Student: The target is RsfS, a bacterial ribosomal silencing factor, with this sequence: MQDTRDILKLVAETLQEKKGSDIMILEVKDLTLITDYFVIATGNSRIQVQALARHVEEKLEEQGIRPFRVEGLQEAQWVLMDYGTVVVHIFLPEQRQYYNLERLWGDARVITDLIDPV

The starting nanobody, numbered sequentially along its chain, is: QVQLVETGGGLVQPGGSLKLSCAASGSISSFYLLGWYRQAPGKQRELVATMFLGGYIYSEDSVKGRFTISRDNAKNTVYLQMNSLKPEDTAVYYCNAVRLSYGADDYWGQGTQVTVSS

Backbone model:
Amino acid sequence: MQDTRDILKLVAETLQEKKGSDIMILEVKDLTLITDYFVIATGNSRIQVQALARHVEEKLEEQGIRPFRVEGLQEAQWVLMDYGTVVVHIFLPEQRQYYNLERLWGDARVITDLIDPV
Amino acid sequence: QVQLVETGGGLVQPGGSLKLSCAASGSISSFYLLGWYRQAPGKQRELVATMFLGGYIYSEDSVKGRFTISRDNAKNTVYLQMNSLKPEDTAVYYCNAVRLSYGADDYWGQGTQVTVSS
Repeated sequence: MQDTRDILKLVAETLQEKKGSDIMILEVKDLTLITDYFVIATGNSRIQVQALARHVEEKLEEQGIRPFRVEGLQEAQWVLMDYGTVVVHIFLPEQRQYYNLERLWGDARVITDLIDPV
Repeated sequence: QVQLVETGGGLVQPGGSLKLSCAASGSISSFYLLGWYRQAPGKQRELVATMFLGGYIYSEDSVKGRFTISRDNAKNTVYLQMNSLKPEDTAVYYCNAVRLSYGADDYWGQGTQVTVSS
């Protein structure tokens, strides 16, 4: 298992480099048993959502890290990538707003030190 | 394709209790979100409570402490226990389930009427 902070940093950096927007990291480990962190980002088109997901997968694979599962990639409205202690969510803007995970997980701590200022 | 059927609505006095059931035609264990919404006449449908995969629960402030969402995977059923009912809780209550297979598949029940009146 890789260090979770290293995974978070690499995912956040990749999403920023590839122009993902509204990138947010939520610490959920005290609220659920599924995972420790959500990384949430928005792509402005289905093609960009797919590209963001594939770039994240590619960068983590360069470090020997493969996801346990990837859901929603073909339709690219809401992509979920499960890396165990980190789950990545990539949304189209409408789906981001509709499901509003950051509001629903409002008790989660927001991690801000891994996302570079724009 | 999954069907959701709500039951348990009815007429109840203020301060009373009801338990709503939402029976699914298939397994609910794969749904990322399971929830209850309500719609009063002339108003928009609003979220009441939702349960995430892994058991995290969100409830709106107006029902927090009074309403409890739960599930029984063996019966493929989601519940809403409603206590201390108030006239403003009068609405049609809808069950909702979201699966990430082939995009964000969003399923709704037909609704069950809850009326809180003296």

Where is the site?

Tutor: It spans strands, neighbouring loops and a helical stretch near the target's C-terminus. All structures and binding effects here are predictions and may be mistaken.

Student: The start has no reliable pose, so its CDR2 residues Gly54 and Tyr56 have no known partners. Does G54I+Y56M make it a less effective binder?

Tutor: Yes, less effective by prediction. The pose stays uncertain, so contacts offer no explanation.

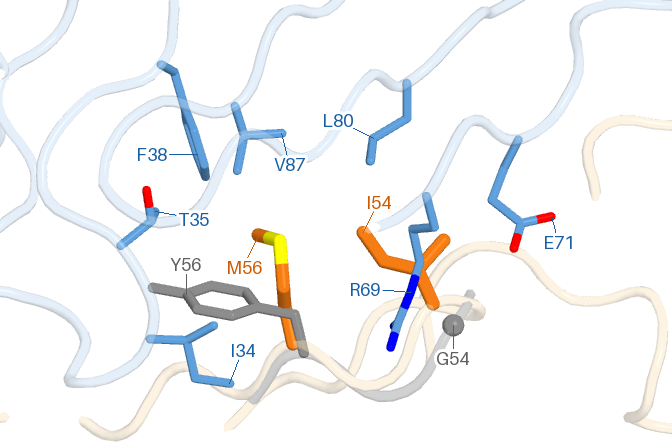
G54I+Y56M near target Ile34, Phe38 and Arg69, with the old binder overlaid on the new pose, old side chains gray, new ones orange and target residues blue. Throughout, dashed lines are the polar contacts of just the one model drawn; the text counts only contacts that most of the models share.

Student: Is Y56R+L100I, changing CDR2 and CDR3 of that same unplaced binder, an upgrade or a downgrade?

Tutor: A predicted upgrade, and the new running best. Arg56 forms a salt bridge with target Asp107, hydrogen-bonds to Leu104's backbone and lies against Trp105. Ile100 meets target Glu71, Trp78 and Leu80. Charge pairing plausibly helps, though neither replacement is tested alone.

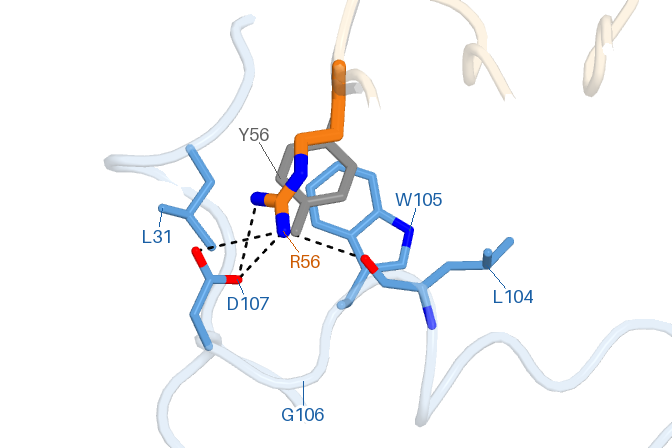
Y56R beside target Leu104, Trp105 and Asp107.

Student: Binder Tyr58 rests against target Arg103 and Leu104, and Ile100 has the partners just named. With Y58K+I100L, do we lose affinity?

Tutor: Yes, predicted affinity falls sharply, and no dependable pose remains. Lysine may be repelled by target Arg103, but the two effects cannot be separated.

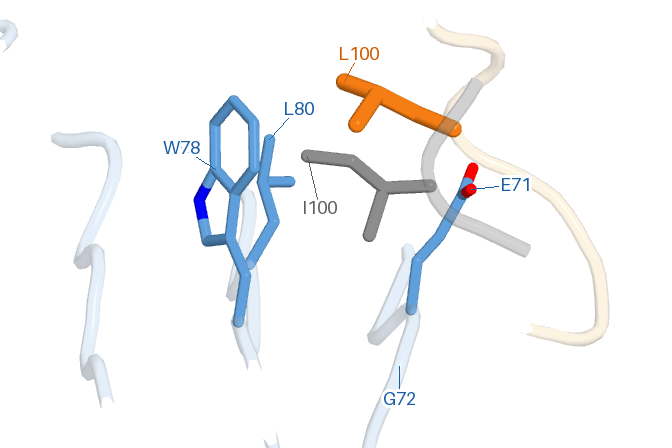
I100L overlaid on the earlier pose, near target Glu71, Trp78 and Leu80.

Student: Binder Gly54 grazes target Thr32 and Ile34, while Ser101 makes a backbone hydrogen bond with target Gly72. Is G54A+I100F+S101G favourable?

Tutor: No, it is predicted to be unfavourable, with an uncertain pose. Phenylalanine might crowd Ile100's spot, or glycine might loosen CDR3.

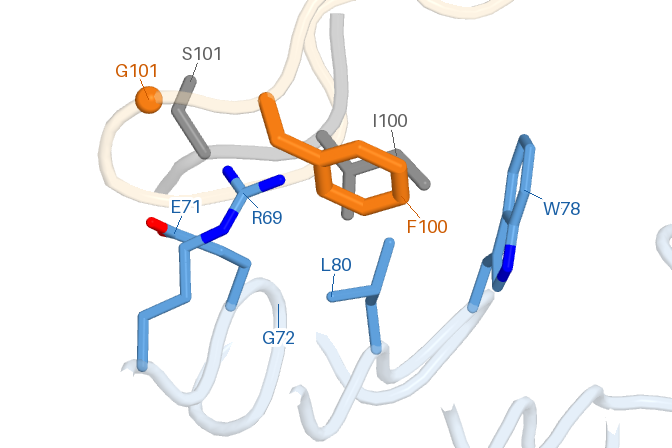
I100F+S101G near target Glu71, Gly72, Trp78 and Leu80.

Student: Tyr102 in CDR3 only brushes target Glu75. Classify Y102R as affinity-enhancing, affinity-reducing or neutral.

Tutor: Affinity-enhancing in the prediction, so it joins the running best. Arg102 lies along target Gln74 and bonds backbone to backbone with Glu75, while binder Ala104 reaches target Trp78. The loop probably seats better, although no salt bridge appears.

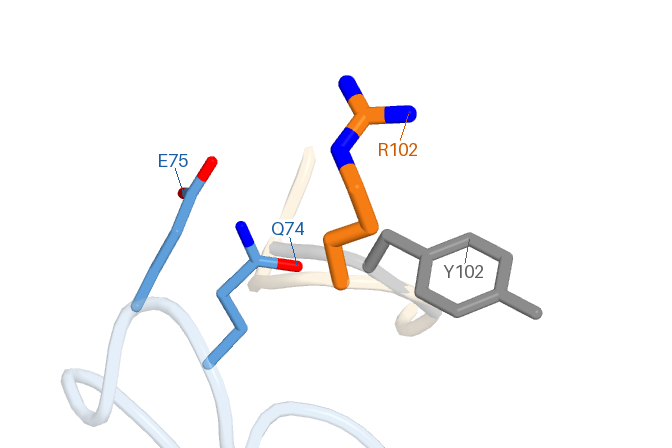
Y102R beside target Gln74 and Glu75.

Student: Phe52 in CDR2 nestles among target Ile34, Phe38, Leu101, Leu104 and Trp105. Binder Ile100 contacts target Glu71 and Trp78, and binder Asp106 hydrogen-bonds to target Tyr99. Does F52L+I100K+D106W make binding less effective?

Tutor: Yes, far less effective by prediction, with no trustworthy pose. Shrinking a ring in a hydrophobic pocket, putting charge against target Trp78 and removing a hydrogen bond could each contribute.

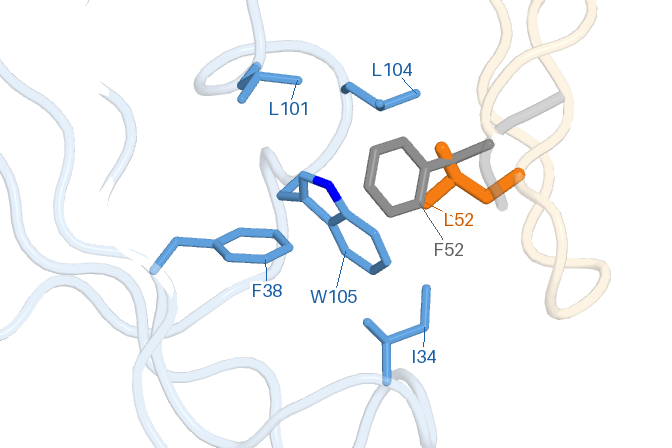
F52L among target Ile34, Phe38, Leu101, Leu104 and Trp105.

Student: Binder Gly54 and Ile57 skim target Ile34 and Leu104 respectively, and Arg102 holds target Gln74 and Glu75. Is G54Y+I57R+R102M an upgrade or a downgrade?

Tutor: A large predicted downgrade. Tyr54 meets target Ile34 and hydrogen-bonds to Arg69, but binder Arg57 finds no stable partner and Met102 merely grazes target Glu75. Binder Phe52 and Tyr58 also lose packing, so the losses apparently outweigh the gains.

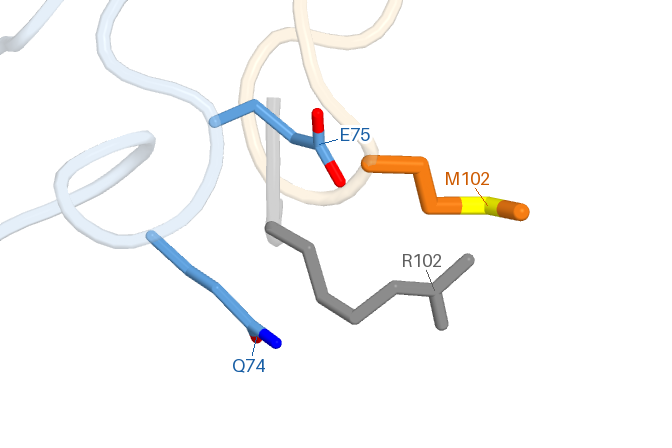
R102M beside target Gln74 and Glu75.

Student: Gly55 in CDR2 has no lasting target contact. With G55A, do we lose affinity?

Tutor: Yes, predicted affinity falls. Ala55 brushes target Thr32 and Ile34, which hardly explains it. Perhaps the loop needs a backbone shape that glycine adopts more easily.

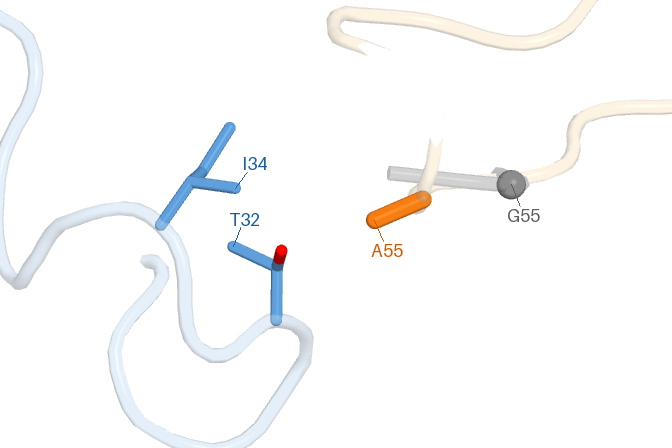
G55A near target Thr32 and Ile34.

Student: Binder Phe52 fills its pocket, Arg56 pairs with target Asp107, and Ile100 meets target Trp78. Is F52Y+R56L+I100A favourable?

Tutor: No, strongly unfavourable in the model, which cannot place the binder confidently. A buried hydroxyl, a missing salt bridge and reduced packing are all possible causes.

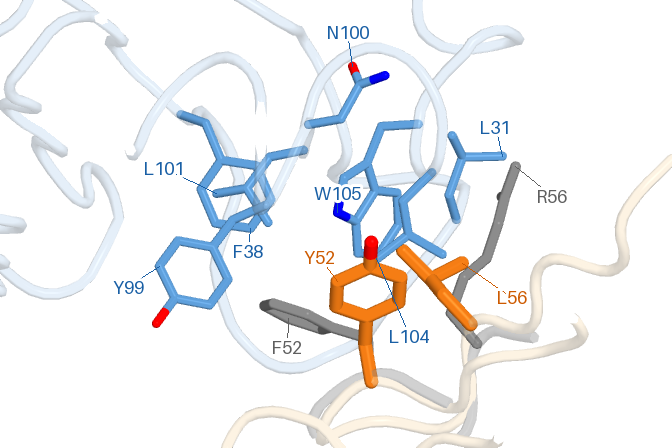
F52Y+R56L overlaid on the earlier pose, near target Phe38, Leu101, Leu104 and Trp105.

Student: Ala104 in CDR3 sits against target Trp78 and Tyr99. How would you classify A104I?

Tutor: As predicted to enhance affinity, and it is carried forward. Ile104 keeps both partners and adds target Gln77, while binder Ile100 regains target Leu80. Fuller packing against the aromatic rings seems to outweigh binder Asp106 losing its hydrogen bond to target Tyr99.

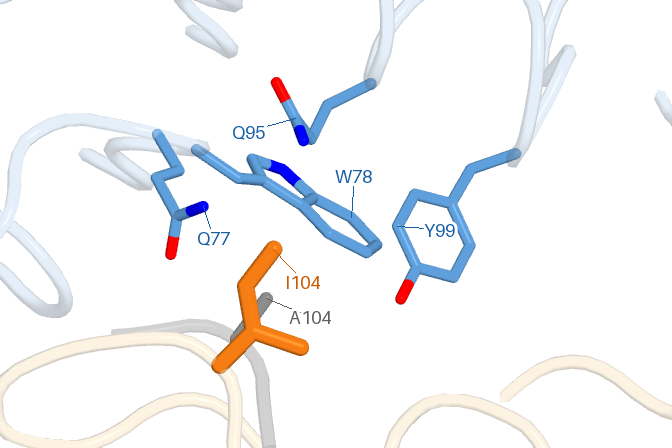
A104I beside target Gln77, Trp78 and Tyr99.

Student: Leu53 in CDR2 lightly touches target Ile34, and Gly55 still has no steady partner. Does L53F+G55A make the binder less effective?

Tutor: Yes, the prediction is less effective. Phe53 presses on target Ile34 and Ala55 skims Thr32, but CDR1's Tyr32 and Leu33 both leave target Trp78. Despite gains elsewhere, that may be costly, and G55A is already unfavourable alone.

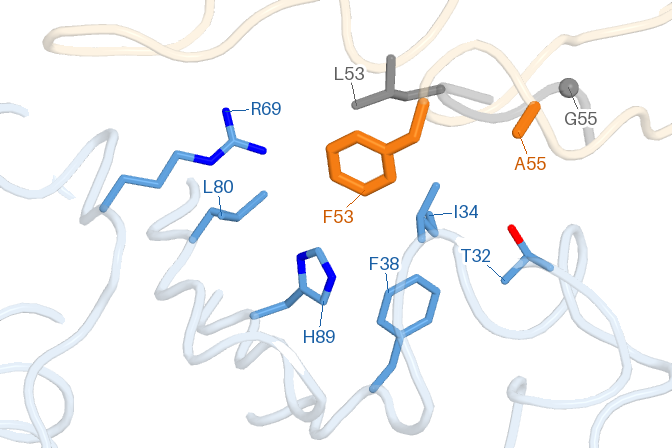
L53F+G55A near target Thr32, Ile34 and Phe38.

Student: Binder Leu53 grazes target Ile34, Arg56 bridges to target Asp107, and Tyr58 leans on target Arg103 and Leu104. Is L53F+R56F+Y58R an upgrade or a downgrade?

Tutor: A steep predicted downgrade. Phe53 reaches target Ile34 and Phe38, and Phe56 meets target Leu31 and Trp105. However, the salt bridge disappears and Arg58 sits near the like-charged target Arg103, so poorer electrostatics is a likely cause.

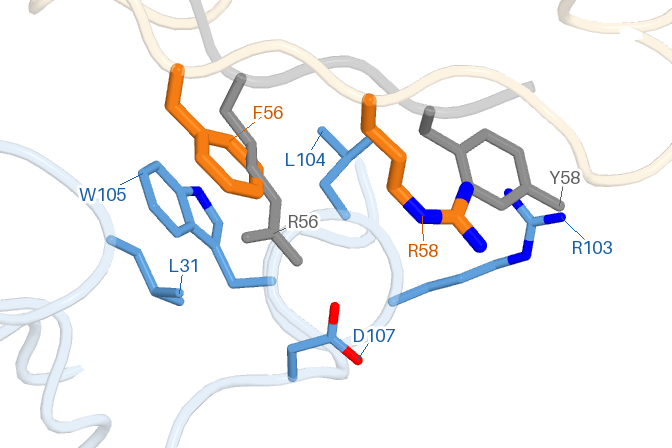
R56F+Y58R near target Leu31, Arg103, Trp105 and Asp107.

Student: Binder Leu33 lies against target Trp78 and Tyr99, and Gly54 just reaches target Thr32 and Ile34. Does L33Y+G54S cost affinity?

Tutor: Yes, a great deal by prediction. Ser54 contacts target Ile34, while Tyr33 trades target Trp78 for Leu104, and binder Phe52 loses target Phe38. The larger ring may push its neighbours out of place, though serine could share the blame.

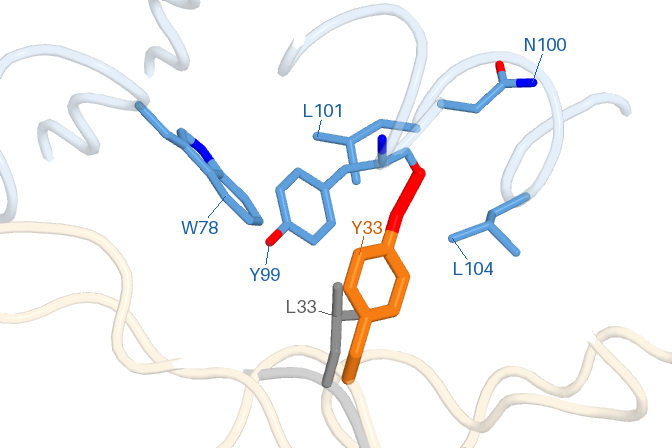
L33Y near target Trp78, Tyr99 and Leu104.

Student: Is F52P favourable, given binder Phe52's place in the hydrophobic pocket?

Tutor: No, it is predicted to be very unfavourable. Pro52 retains only target Trp105. This lone replacement suggests the pocket needs filling, although proline may also distort the backbone.

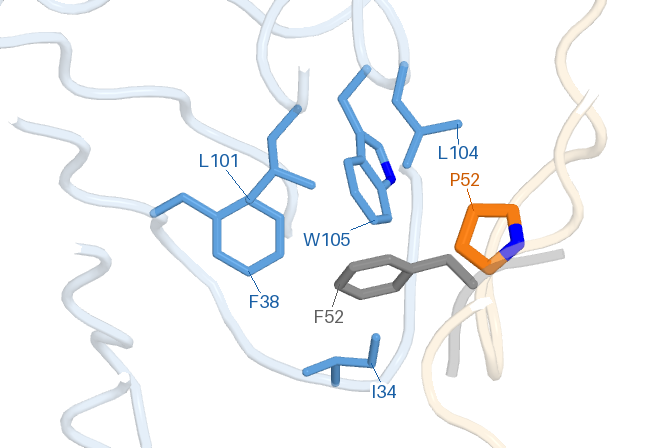
F52P among target Ile34, Phe38, Leu101, Leu104 and Trp105.

Student: Binder Gly55 remains without a firm contact. How does G55A classify now that the binder carries Ile104?

Tutor: Affinity-reducing again in the prediction. Ala55 finds no steady partner, and binder Phe52 and Arg56 both lose packing against target Leu104, consistent with a disturbed CDR2.

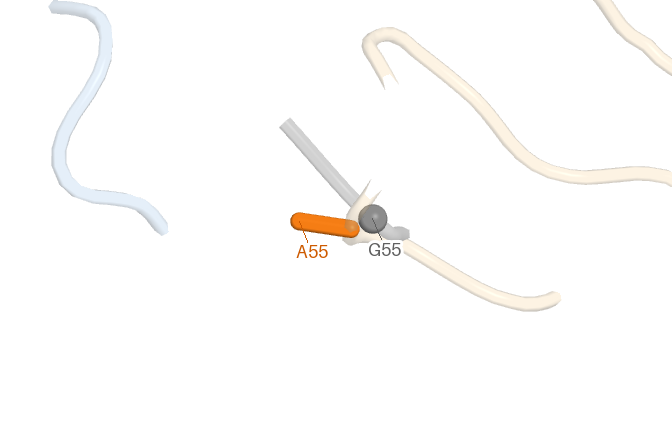
G55A, with no target residue near enough to draw.

Student: Does L33D, replacing the binder leucine against target Trp78 and Tyr99, make binding less effective?

Tutor: Yes, much less effective by prediction, and the pose becomes unreliable. Burying a carboxylate against those rings probably costs hydration without supplying a charge partner.

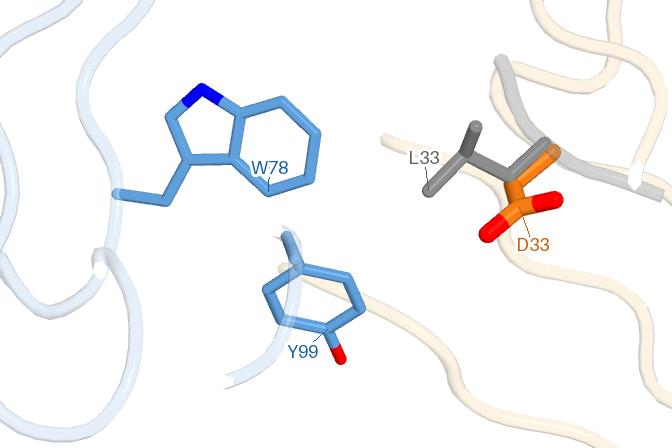
L33D overlaid on the earlier pose, beside target Trp78 and Tyr99.

Student: Binder Tyr58 covers target Arg103 and Leu104, and Gly103 in CDR3 skims target Gly72 and Glu75. Is Y58N+G103E an upgrade or a downgrade?

Tutor: A major predicted downgrade, without a credible pose. Asparagine lacks the ring's packing surface, and glutamate may repel target Glu75; either could be responsible.

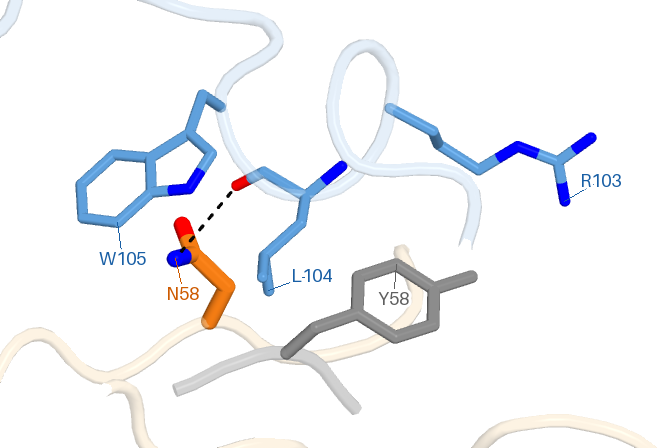
Y58N near target Arg103, Leu104 and Trp105.

Student: Binder Ile104 touches target Gln77, Trp78 and Tyr99. With I104L, do we lose affinity?

Tutor: Yes, predicted affinity drops. Leu104 gains a backbone hydrogen bond to target Glu75 but loses Trp78, and binder Arg102 releases target Gln74 and Glu75. The side chains are the same size, so branching probably matters.

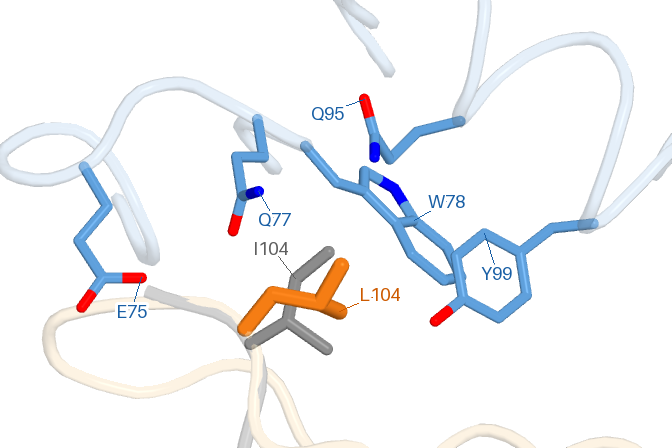
I104L near target Glu75, Gln77, Trp78 and Tyr99.

Student: Binder Arg56 engages target Leu104, Trp105 and Asp107, Ile57 grazes target Leu104, and Ile100 meets target Glu71, Trp78 and Leu80. Is R56K+I57T+I100L favourable?

Tutor: Yes, it is predicted to be favourable and becomes the running best. Lys56 keeps the salt bridge and packing, though not the backbone hydrogen bond. Thr57 and Leu100 keep their predecessors' partners, and Arg102 adds a backbone bond with target Gln74. These small shifts don't reveal which replacement helps, but leucine is evidently acceptable at 100, pointing to Y58K as the likelier problem earlier.

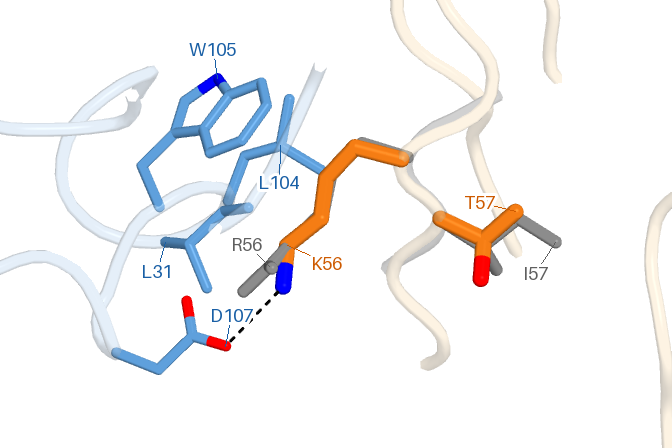
R56K+I57T near target Leu104, Trp105 and Asp107.

Student: Which design is best overall?

Tutor: That last variant, carrying Y56K+I57T+Y102R+A104I relative to the start. It has a confidently modelled interface and is predicted to bind far better: QVQLVETGGGLVQPGGSLKLSCAASGSISSFYLLGWYRQAPGKQRELVATMFLGGKTYSEDSVKGRFTISRDNAKNTVYLQMNSLKPEDTAVYYCNAVRLSRGIDDYWGQGTQVTVSS

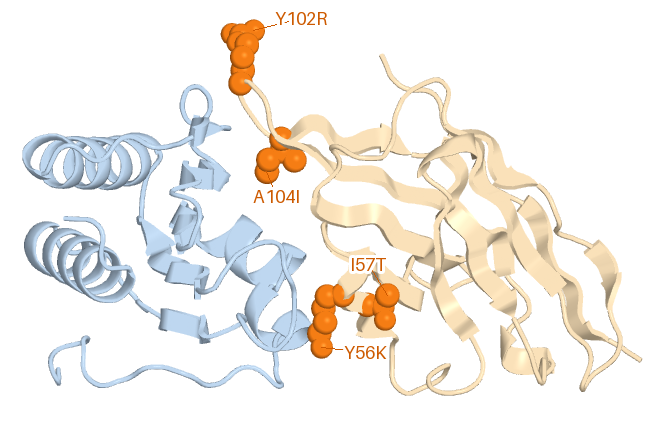
The final complex, with the target pale blue, the binder pale orange and side chains changed from the start as orange spheres.

Student: What does this target want from a binder?

Tutor: The predictions favour well-fitted hydrophobic side chains in two regions. Binder Phe52 fills the pocket around target Phe38, Leu101 and Trp105. Binder Leu33 and Ile104 cover target Trp78 and Tyr99, with leucine or isoleucine at 100 against Trp78 and Leu80.

Around these, they favour a positive residue at binder position 56 for target Asp107, Tyr58 and framework Glu60 for target Arg103, and Tyr32 hydrogen-bonding to target Arg69. Binder Ser101 and Arg102 secure the target loop from Gly72 to Glu75 through backbone bonds.

They disfavour aspartate at binder position 33, proline at 52, alanine for Gly55 and leucine for Ile104. On weaker evidence from combined replacements, they also argue against enlarging Gly54 or placing a positive charge at 58, beside target Arg103.